Student: How does a nanobody grip a surface that mixes small hydroxyl groups, exposed aromatic rings and charges of both signs? The target is a single-stranded DNA-binding protein from Bacillota.

Target: MNVVVETGRLVADPELRHTTSDIAVTGIRIAVNRPWRKDQEQKADFLDVTAWRGTAEFICRNFSKGDMIEVHGALRVADDYTDHDGNKRYGRPYILANDVGFCGSKSNAKKDTTSSSPKSVSGDTGDFQALPDDDDLPF

Starting nanobody: QVQLQESGGGLVQAGGSLRLSCAASGSTYGIIEMGWYRQAPGKQRELVAVIVPGETIYADSVKGRFTISRDNAKNTVYLQMDSLRPEDTAVYYCNADKFDEGLETYWGQGTQVTVSS

Computed backbone of the complex, before any changes:
Amino acid sequence: MNVVVETGRLVADPELRHTTSDIAVTGIRIAVNRPWRKDQEQKADFLDVTAWRGTAEFICRNFSKGDMIEVHGALRVADDYTDHDGNKRYGRPYILANDVGFCGSKSNAKKDTTSSSPKSVSGDTGDFQALPDDDDLPF
Amino acid sequence: QVQLQESGGGLVQAGGSLRLSCAASGSTYGIIEMGWYRQAPGKQRELVAVIVPGETIYADSVKGRFTISRDNAKNTVYLQMDSLRPEDTAVYYCNADKFDEGLETYWGQGTQVTVSS
């Protein structure tokens, strides 16, 4: 079983890219806060997330820098490689997103809202999947 | 930088077969799409066959005749071309898309395939 769920803020606006064969892909980096400590600055872990096809389009359409995002996916490690200097490098870990959702604070700039309760979609549905979709694996 | 090395092109009679190969080397981390495009004189480059996450895509004109396969351990793709026709005559280009925070597209120099009638 390979399941990752993380909630964090986008560190930059997502950018939608299309491969040469026109497959949508995006990469985002999210800042995930560590537990608060009263005597120290808030620390965060920075996690890389790759999304494909419909998930990539959804992220780019609905999220911007600073937005909270909940990511449901799988932990993957890219292939090892040798860099230009001849040093062996382990492939970096990343999250392959299977699904994403809104969480926490939302931007009201795109929507006409009237002082209603914020929508929350994080952690409250039964649609979370434990298995990654193998069909979305990169080479 | 990714370097793509193509091989297997040449001259063949109609009805014949060729097998192209393309090996990727250099900084191959993050290659997410590999495959083949072709360009006949005076025409635009067109998709022939590519391997992408979760599927294989073929141009309609080559379905049933061409088969793409990949050896992930070698970062190499192969194009088996059977039942070749004169209209398959073109320069065949290997393509690789690399995604590591951004999308980078690489092309080989091309290999000529000529199908004589």

Tutor: It has to replace the water around polar groups with good partners while covering the greasy patches. All structures and binding changes here are computed, not measured. Numbering runs sequentially along each chain, and replacements are always in the binder.

Student: Does L103R improve affinity over the starting design?

Tutor: No, predicted affinity is far poorer. In CDR3, L103 lies against the target's R17, H18 and T19, and the mutant has no reliable pose. A positive charge beside R17 may be repelled.

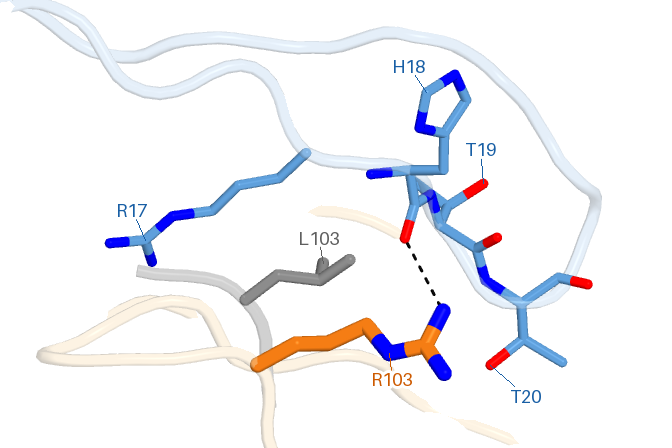
L103R beside target R17, H18, T19 and T20, with the old side chain gray, the new one orange and target residues blue. These views use one predicted model apiece and draw its polar contacts as dashes; the text counts only contacts that most of the models share.

Student: Would P53D+D100Y bind less well?

Tutor: No, it is predicted to bind better, and becomes the working design. In CDR2, D53 keeps proline's contact with target W52 and forms a salt bridge with target R53. Y100 finds no steady partner. The pose shifts, and framework R70 pairs with target D79. Charge pairing plausibly helps, though neither replacement is tested alone.

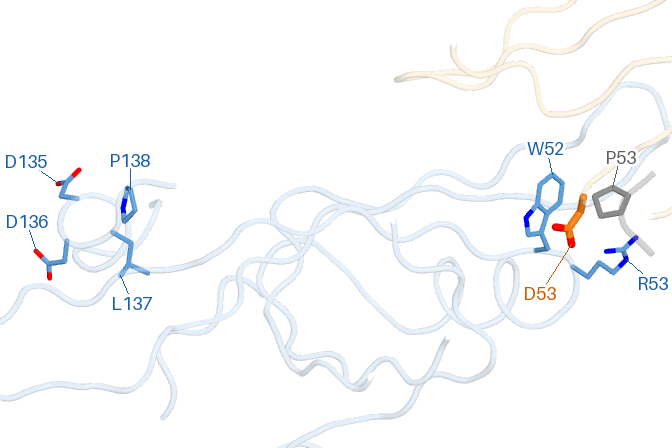
P53D near target W52, R53 and P138.

Student: Does G26K+F99Y retain, exceed or fall short of the working design's binding?

Tutor: It retains it in the prediction, and is not adopted. K26 in CDR1 only grazes target T82. Y99 keeps phenylalanine's contacts with target T26 and G27, trading V25 for R17, so either ring seems to fit.

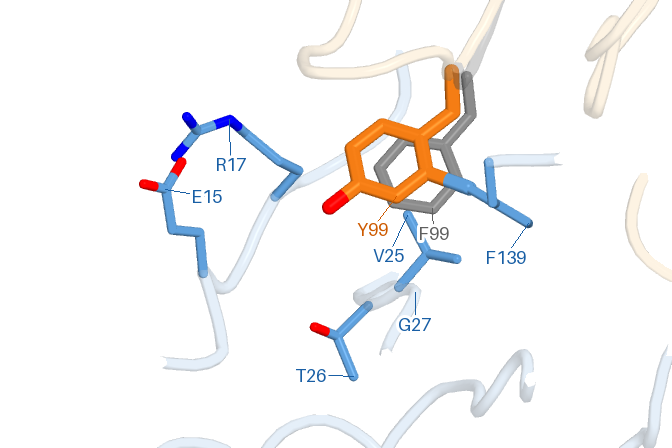
F99Y with target R17, V25, T26 and G27.

Student: Would ordering D97S give me a better binder?

Tutor: No, a worse one is expected. Both residues at this CDR3 position hydrogen-bond to the side chain and backbone of target T20, but serine no longer packs against it. Aspartate may fit more closely and accept stronger bonds.

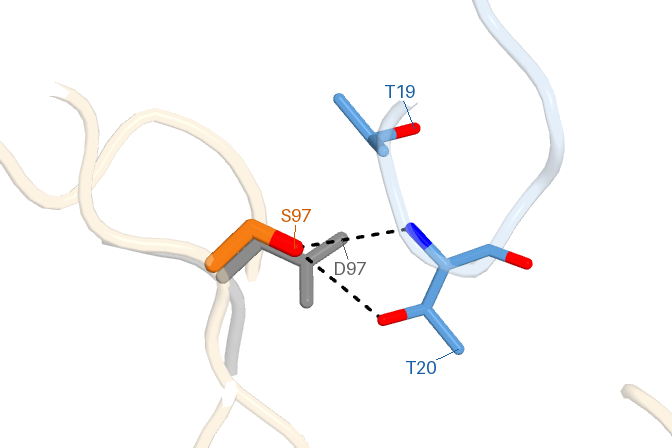
D97S beside target T19 and T20.

Student: Is G26K+I32R+V52L+I57F a stronger or weaker candidate?

Tutor: Far weaker, it seems, with no dependable pose. The binder's I32 and V52 rest on target W52, and its I57 on target I23. Added charge or bulk could spoil this hydrophobic patch, but the culprit is uncertain.

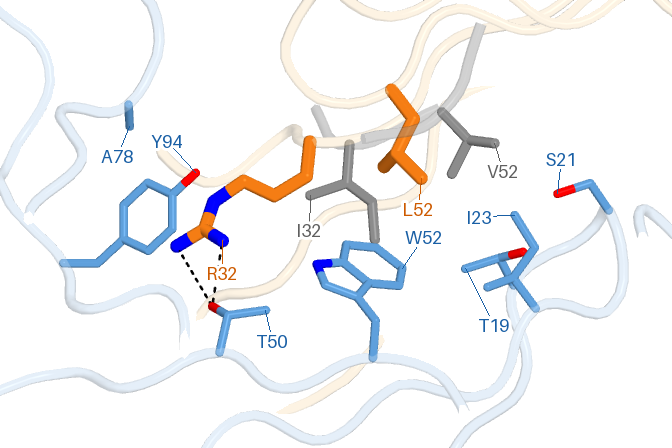
I32R and V52L around target I23 and W52.

Student: Should I prioritize M34R+K98R+E101R+T105S?

Tutor: Yes, predicted binding rises, and this becomes the working design. S105 in CDR3 hydrogen-bonds to target T20, which threonine only brushed, and binder T28 bonds to the backbone of target T82. Positions 34, 98 and 101 have no steady contacts before or after. Their arginines might suit the target's acidic tail, but the credit cannot be divided.

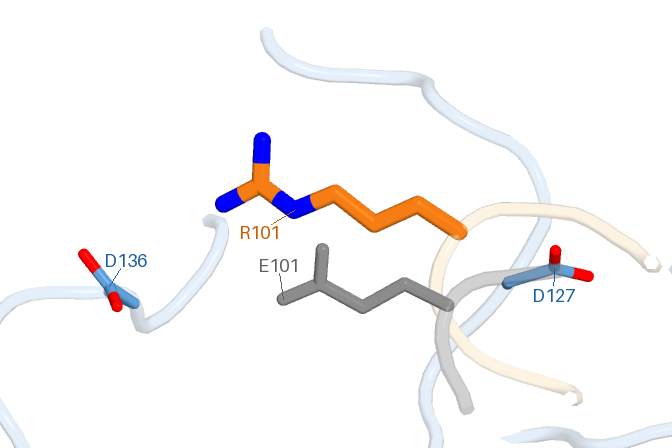
E101R with target D127 and D136.

Student: Does F99L+E104Y give better affinity?

Tutor: No, computed affinity is about equal, so the working design stays. F99 covers the target's R17, V25, T26 and G27, whereas leucine only skims the last three. Position 104 has no steady contact either way.

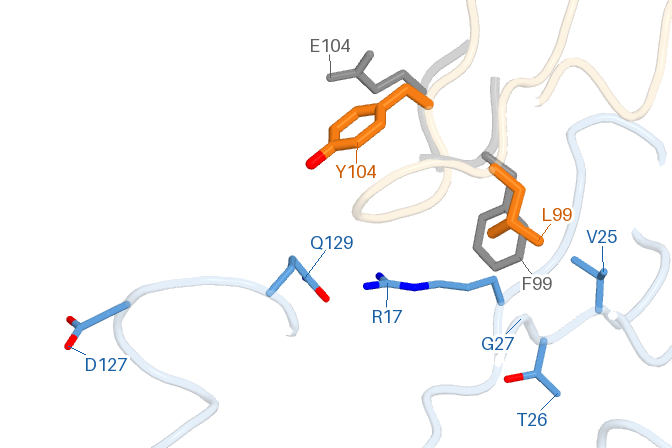
F99L and E104Y with target R17, V25, T26, G27 and Q129.

Student: Would T28Y+Y29F+V50P+L103K bind less well?

Tutor: Yes, far less well in the model. Y28 loses the backbone bonds to target T82. K103 bonds to the backbone of target H18 but leaves R17, echoing the earlier trouble with positive charge there. F29 and P50 still touch target Y81 and S21 respectively, though proline could strain its strand.

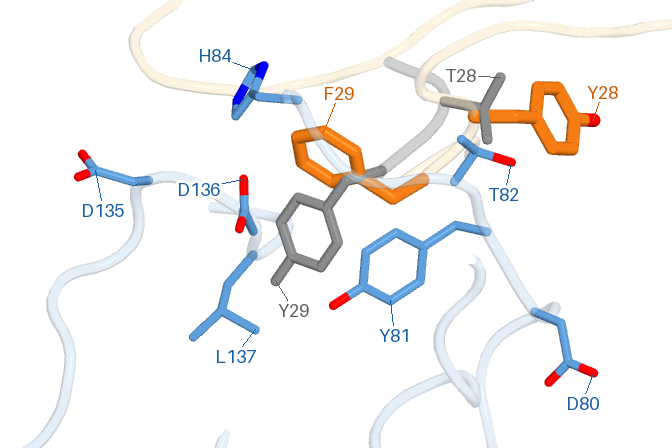
Y29F and T28Y near target Y81, T82 and H84.

Student: How does E104Y alone compare with the working design?

Tutor: It exceeds it in predicted binding and is carried forward. Y104 has no steady target contact, and although binder S27 gains a bond to the backbone of target T82, the contacts do not really explain the gain. It suggests that F99L cancelled a benefit in the earlier pair.

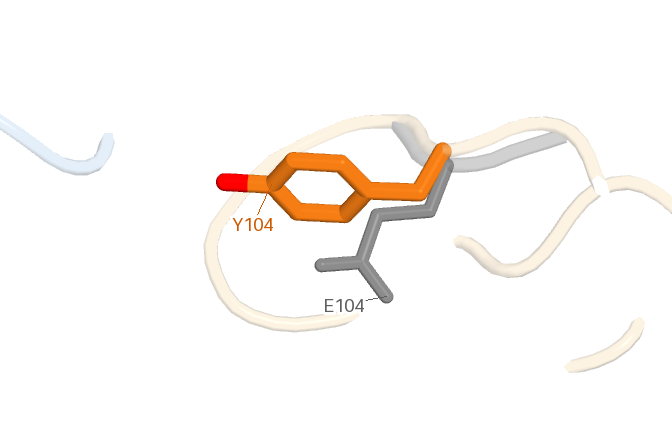
E104Y, with no target residue close enough to be drawn.

Student: Would ordering F99G get me a better binder?

Tutor: No, a far worse one, by prediction. Glycine makes a backbone bond with target H18, but the ring's packing is gone. The pose shifts, and binder L103 loses target R17, H18 and T19. The ring probably supports this whole stretch of CDR3.

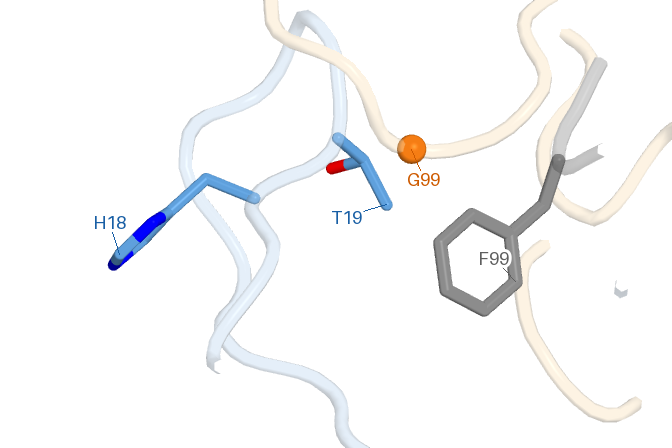
F99G near target H18 and T19, with the old binder laid onto the new pose.

Student: Is D53F+F99L+Y100D+S105T stronger or weaker?

Tutor: Much weaker, it seems. F53 packs against target V25, T50 and W52 but gives up aspartate's salt bridge, which by now is with target R76. L99 holds only V25, D100 loses tyrosine's contact with target Q129, and the pose moves. T105 still bonds to target T20, so that bond does not require serine.

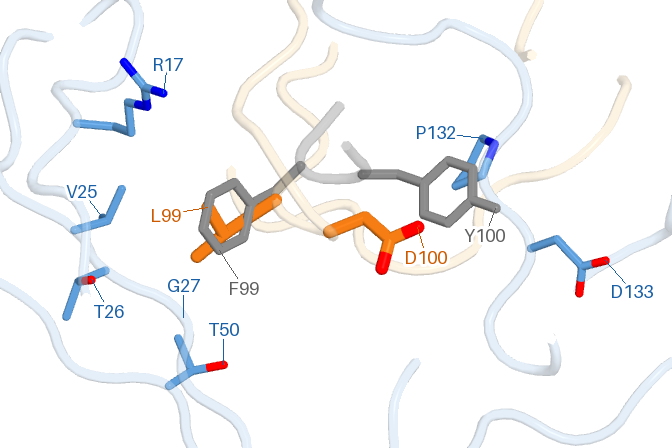
F99L and Y100D with target R17, V25, T26, G27 and D133.

Student: Should I prioritize D97E?

Tutor: No, predicted binding falls. Glutamate keeps aspartate's contacts with target T19 and T20, but binder N95 leaves T20 and binder E33 loses its bond to the backbone of target S21. The extra methylene may nudge this loop away. Together with D97S, it suggests that length matters here.

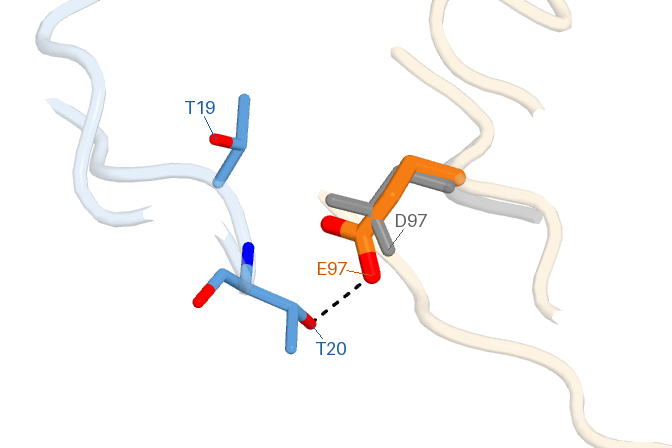
D97E beside target T19 and T20.

Student: Does T28L+V50Q+F99L+Y100L improve affinity?

Tutor: No, modelled affinity is far poorer. L28 swaps the bonds to target T82 for packing on Y81, L99 loses target G27, and L100 loses target Q129. Q50 hydrogen-bonds to target S21, but in the shifted pose binder E33 loses its bonds to T19 and the S21 backbone. The new contacts apparently cannot repay these losses.

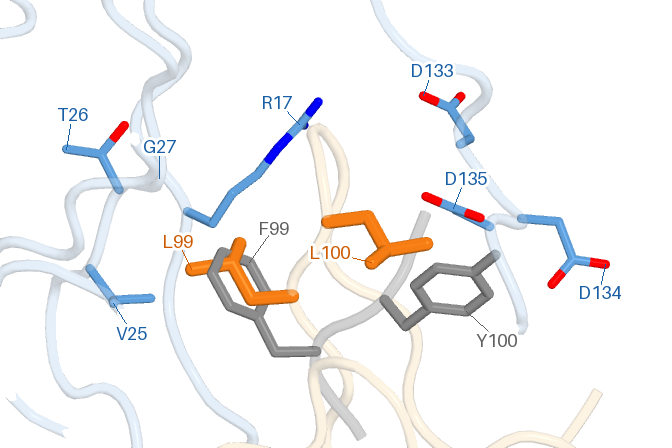
F99L and Y100L with target R17, V25, T26, G27 and D134.

Student: Would S27R+G30R+I32M+L103W bind less well?

Tutor: Yes, it is expected to bind far less well. R27 exchanges the bond to target T82 for contact with H84, R30 hardly reaches the target, and M32 stays on target W52. W103 adds target V25 to leucine's contacts while binder F99 loses V25 and G27, so the two rings may compete for space.

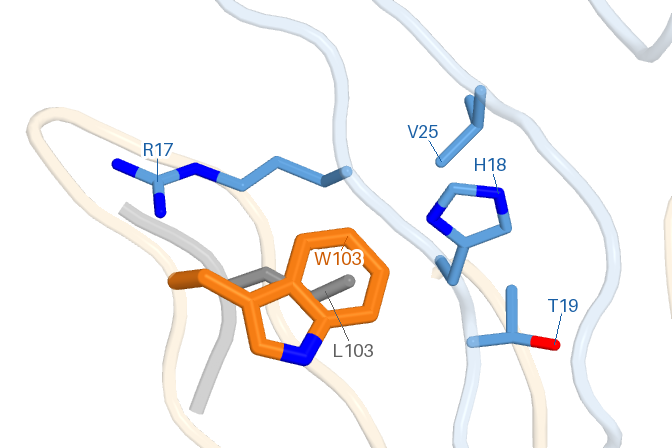
L103W against target R17, H18, T19 and V25.

Student: Does E33Y+R101K retain the working design's binding?

Tutor: It falls far short in the prediction. In CDR1, Y33 still bonds to target S21 but loses glutamate's bond to T19. The pose shifts, and binder Y37, L47 and V50 lose their contacts with S21, perhaps displaced by the ring. K101 gains a salt bridge with target D135, which does not rescue the mutant.

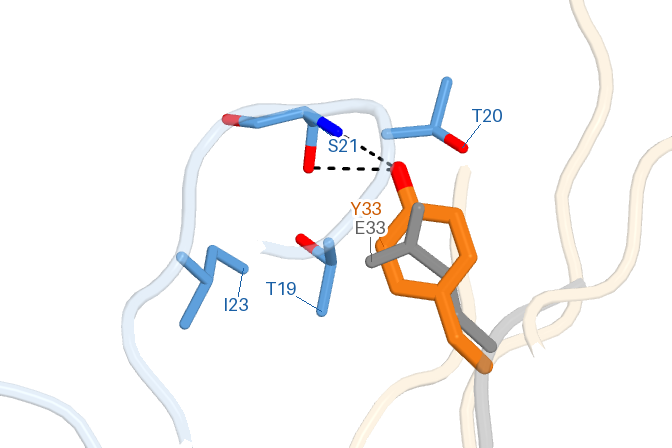
E33Y among target T19, T20, S21 and I23.

Student: Would ordering Y29N+D97Y+R101L+G102V give me a better binder?

Tutor: No, it is predicted to be far worse, and no convincing pose emerges. Y29N removes a ring that lies against target Y81, Q129 and L131, while D97Y puts a large one into the polar network at target T20. Either could be costly. Positions 101 and 102 had only glancing contacts.

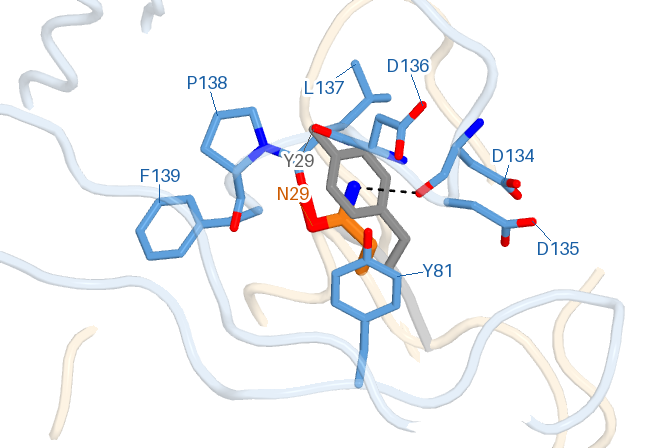
Y29N near target Y81, L137 and P138.

Student: Is S27T+L103F a stronger or weaker candidate?

Tutor: Weaker, it seems. T27 loses serine's bond to the backbone of target T82. F103 touches the same target residues as leucine, but binder F99 loses target G27, as it did beside tryptophan. Crowding is plausible, though position 27 also changes in both mutants.

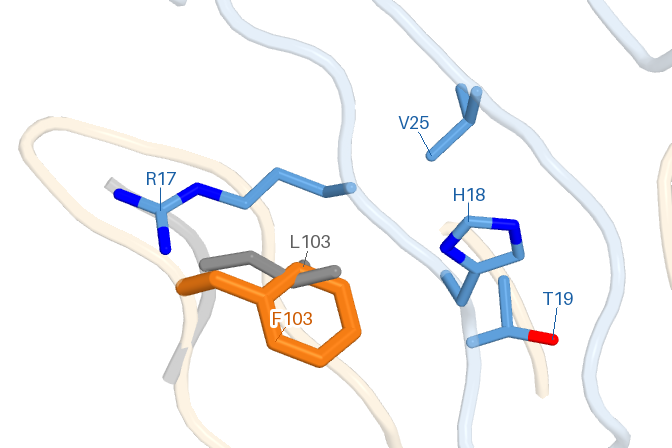
L103F against target R17, H18, T19 and V25.

Student: Which design is best overall?

Tutor: The one carrying P53D+D100Y, M34R+K98R+E101R+T105S and E104Y. It is predicted to bind far better than the start, with a confidently modelled interface.

Final nanobody: QVQLQESGGGLVQAGGSLRLSCAASGSTYGIIERGWYRQAPGKQRELVAVIVDGETIYADSVKGRFTISRDNAKNTVYLQMDSLRPEDTAVYYCNADRFYRGLYSYWGQGTQVTVSS

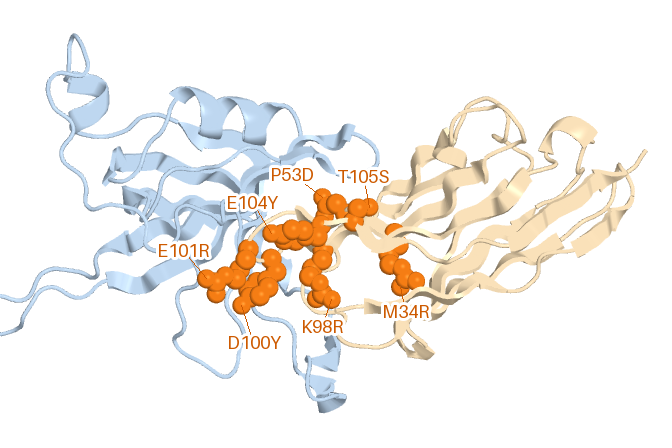
The final complex, with the target pale blue, the binder pale orange and side chains that differ from the start as orange spheres.

Student: So what does this target want from a binder?

Tutor: The predictions favor a closely fitted polar network around the target's T19, T20 and S21: aspartate at binder position 97, glutamate at 33 and a small hydroxyl residue at 105, backed by Y37, N95 and W107. Beside it, they favor an aromatic ring at 99 over target V25 to G27, and leucine at 103 against R17 to T19.

Target W52 appears to suit compact hydrophobic residues at binder positions 32 and 52, with the binder's D53, E55 and R70 pairing with the target's R76, R53 and D79 respectively. Binder S27 and T28 hold the backbone of target T82, Y29 covers Y81, and tyrosine at 104 is preferred for reasons that remain unclear.

The predictions argue against positive charge at 103, resizing 97 and stripping the ring from 99. Less certainly, since those replacements come in combinations, they also discourage large rings at 33 or 103 and bulk at 27 or 28.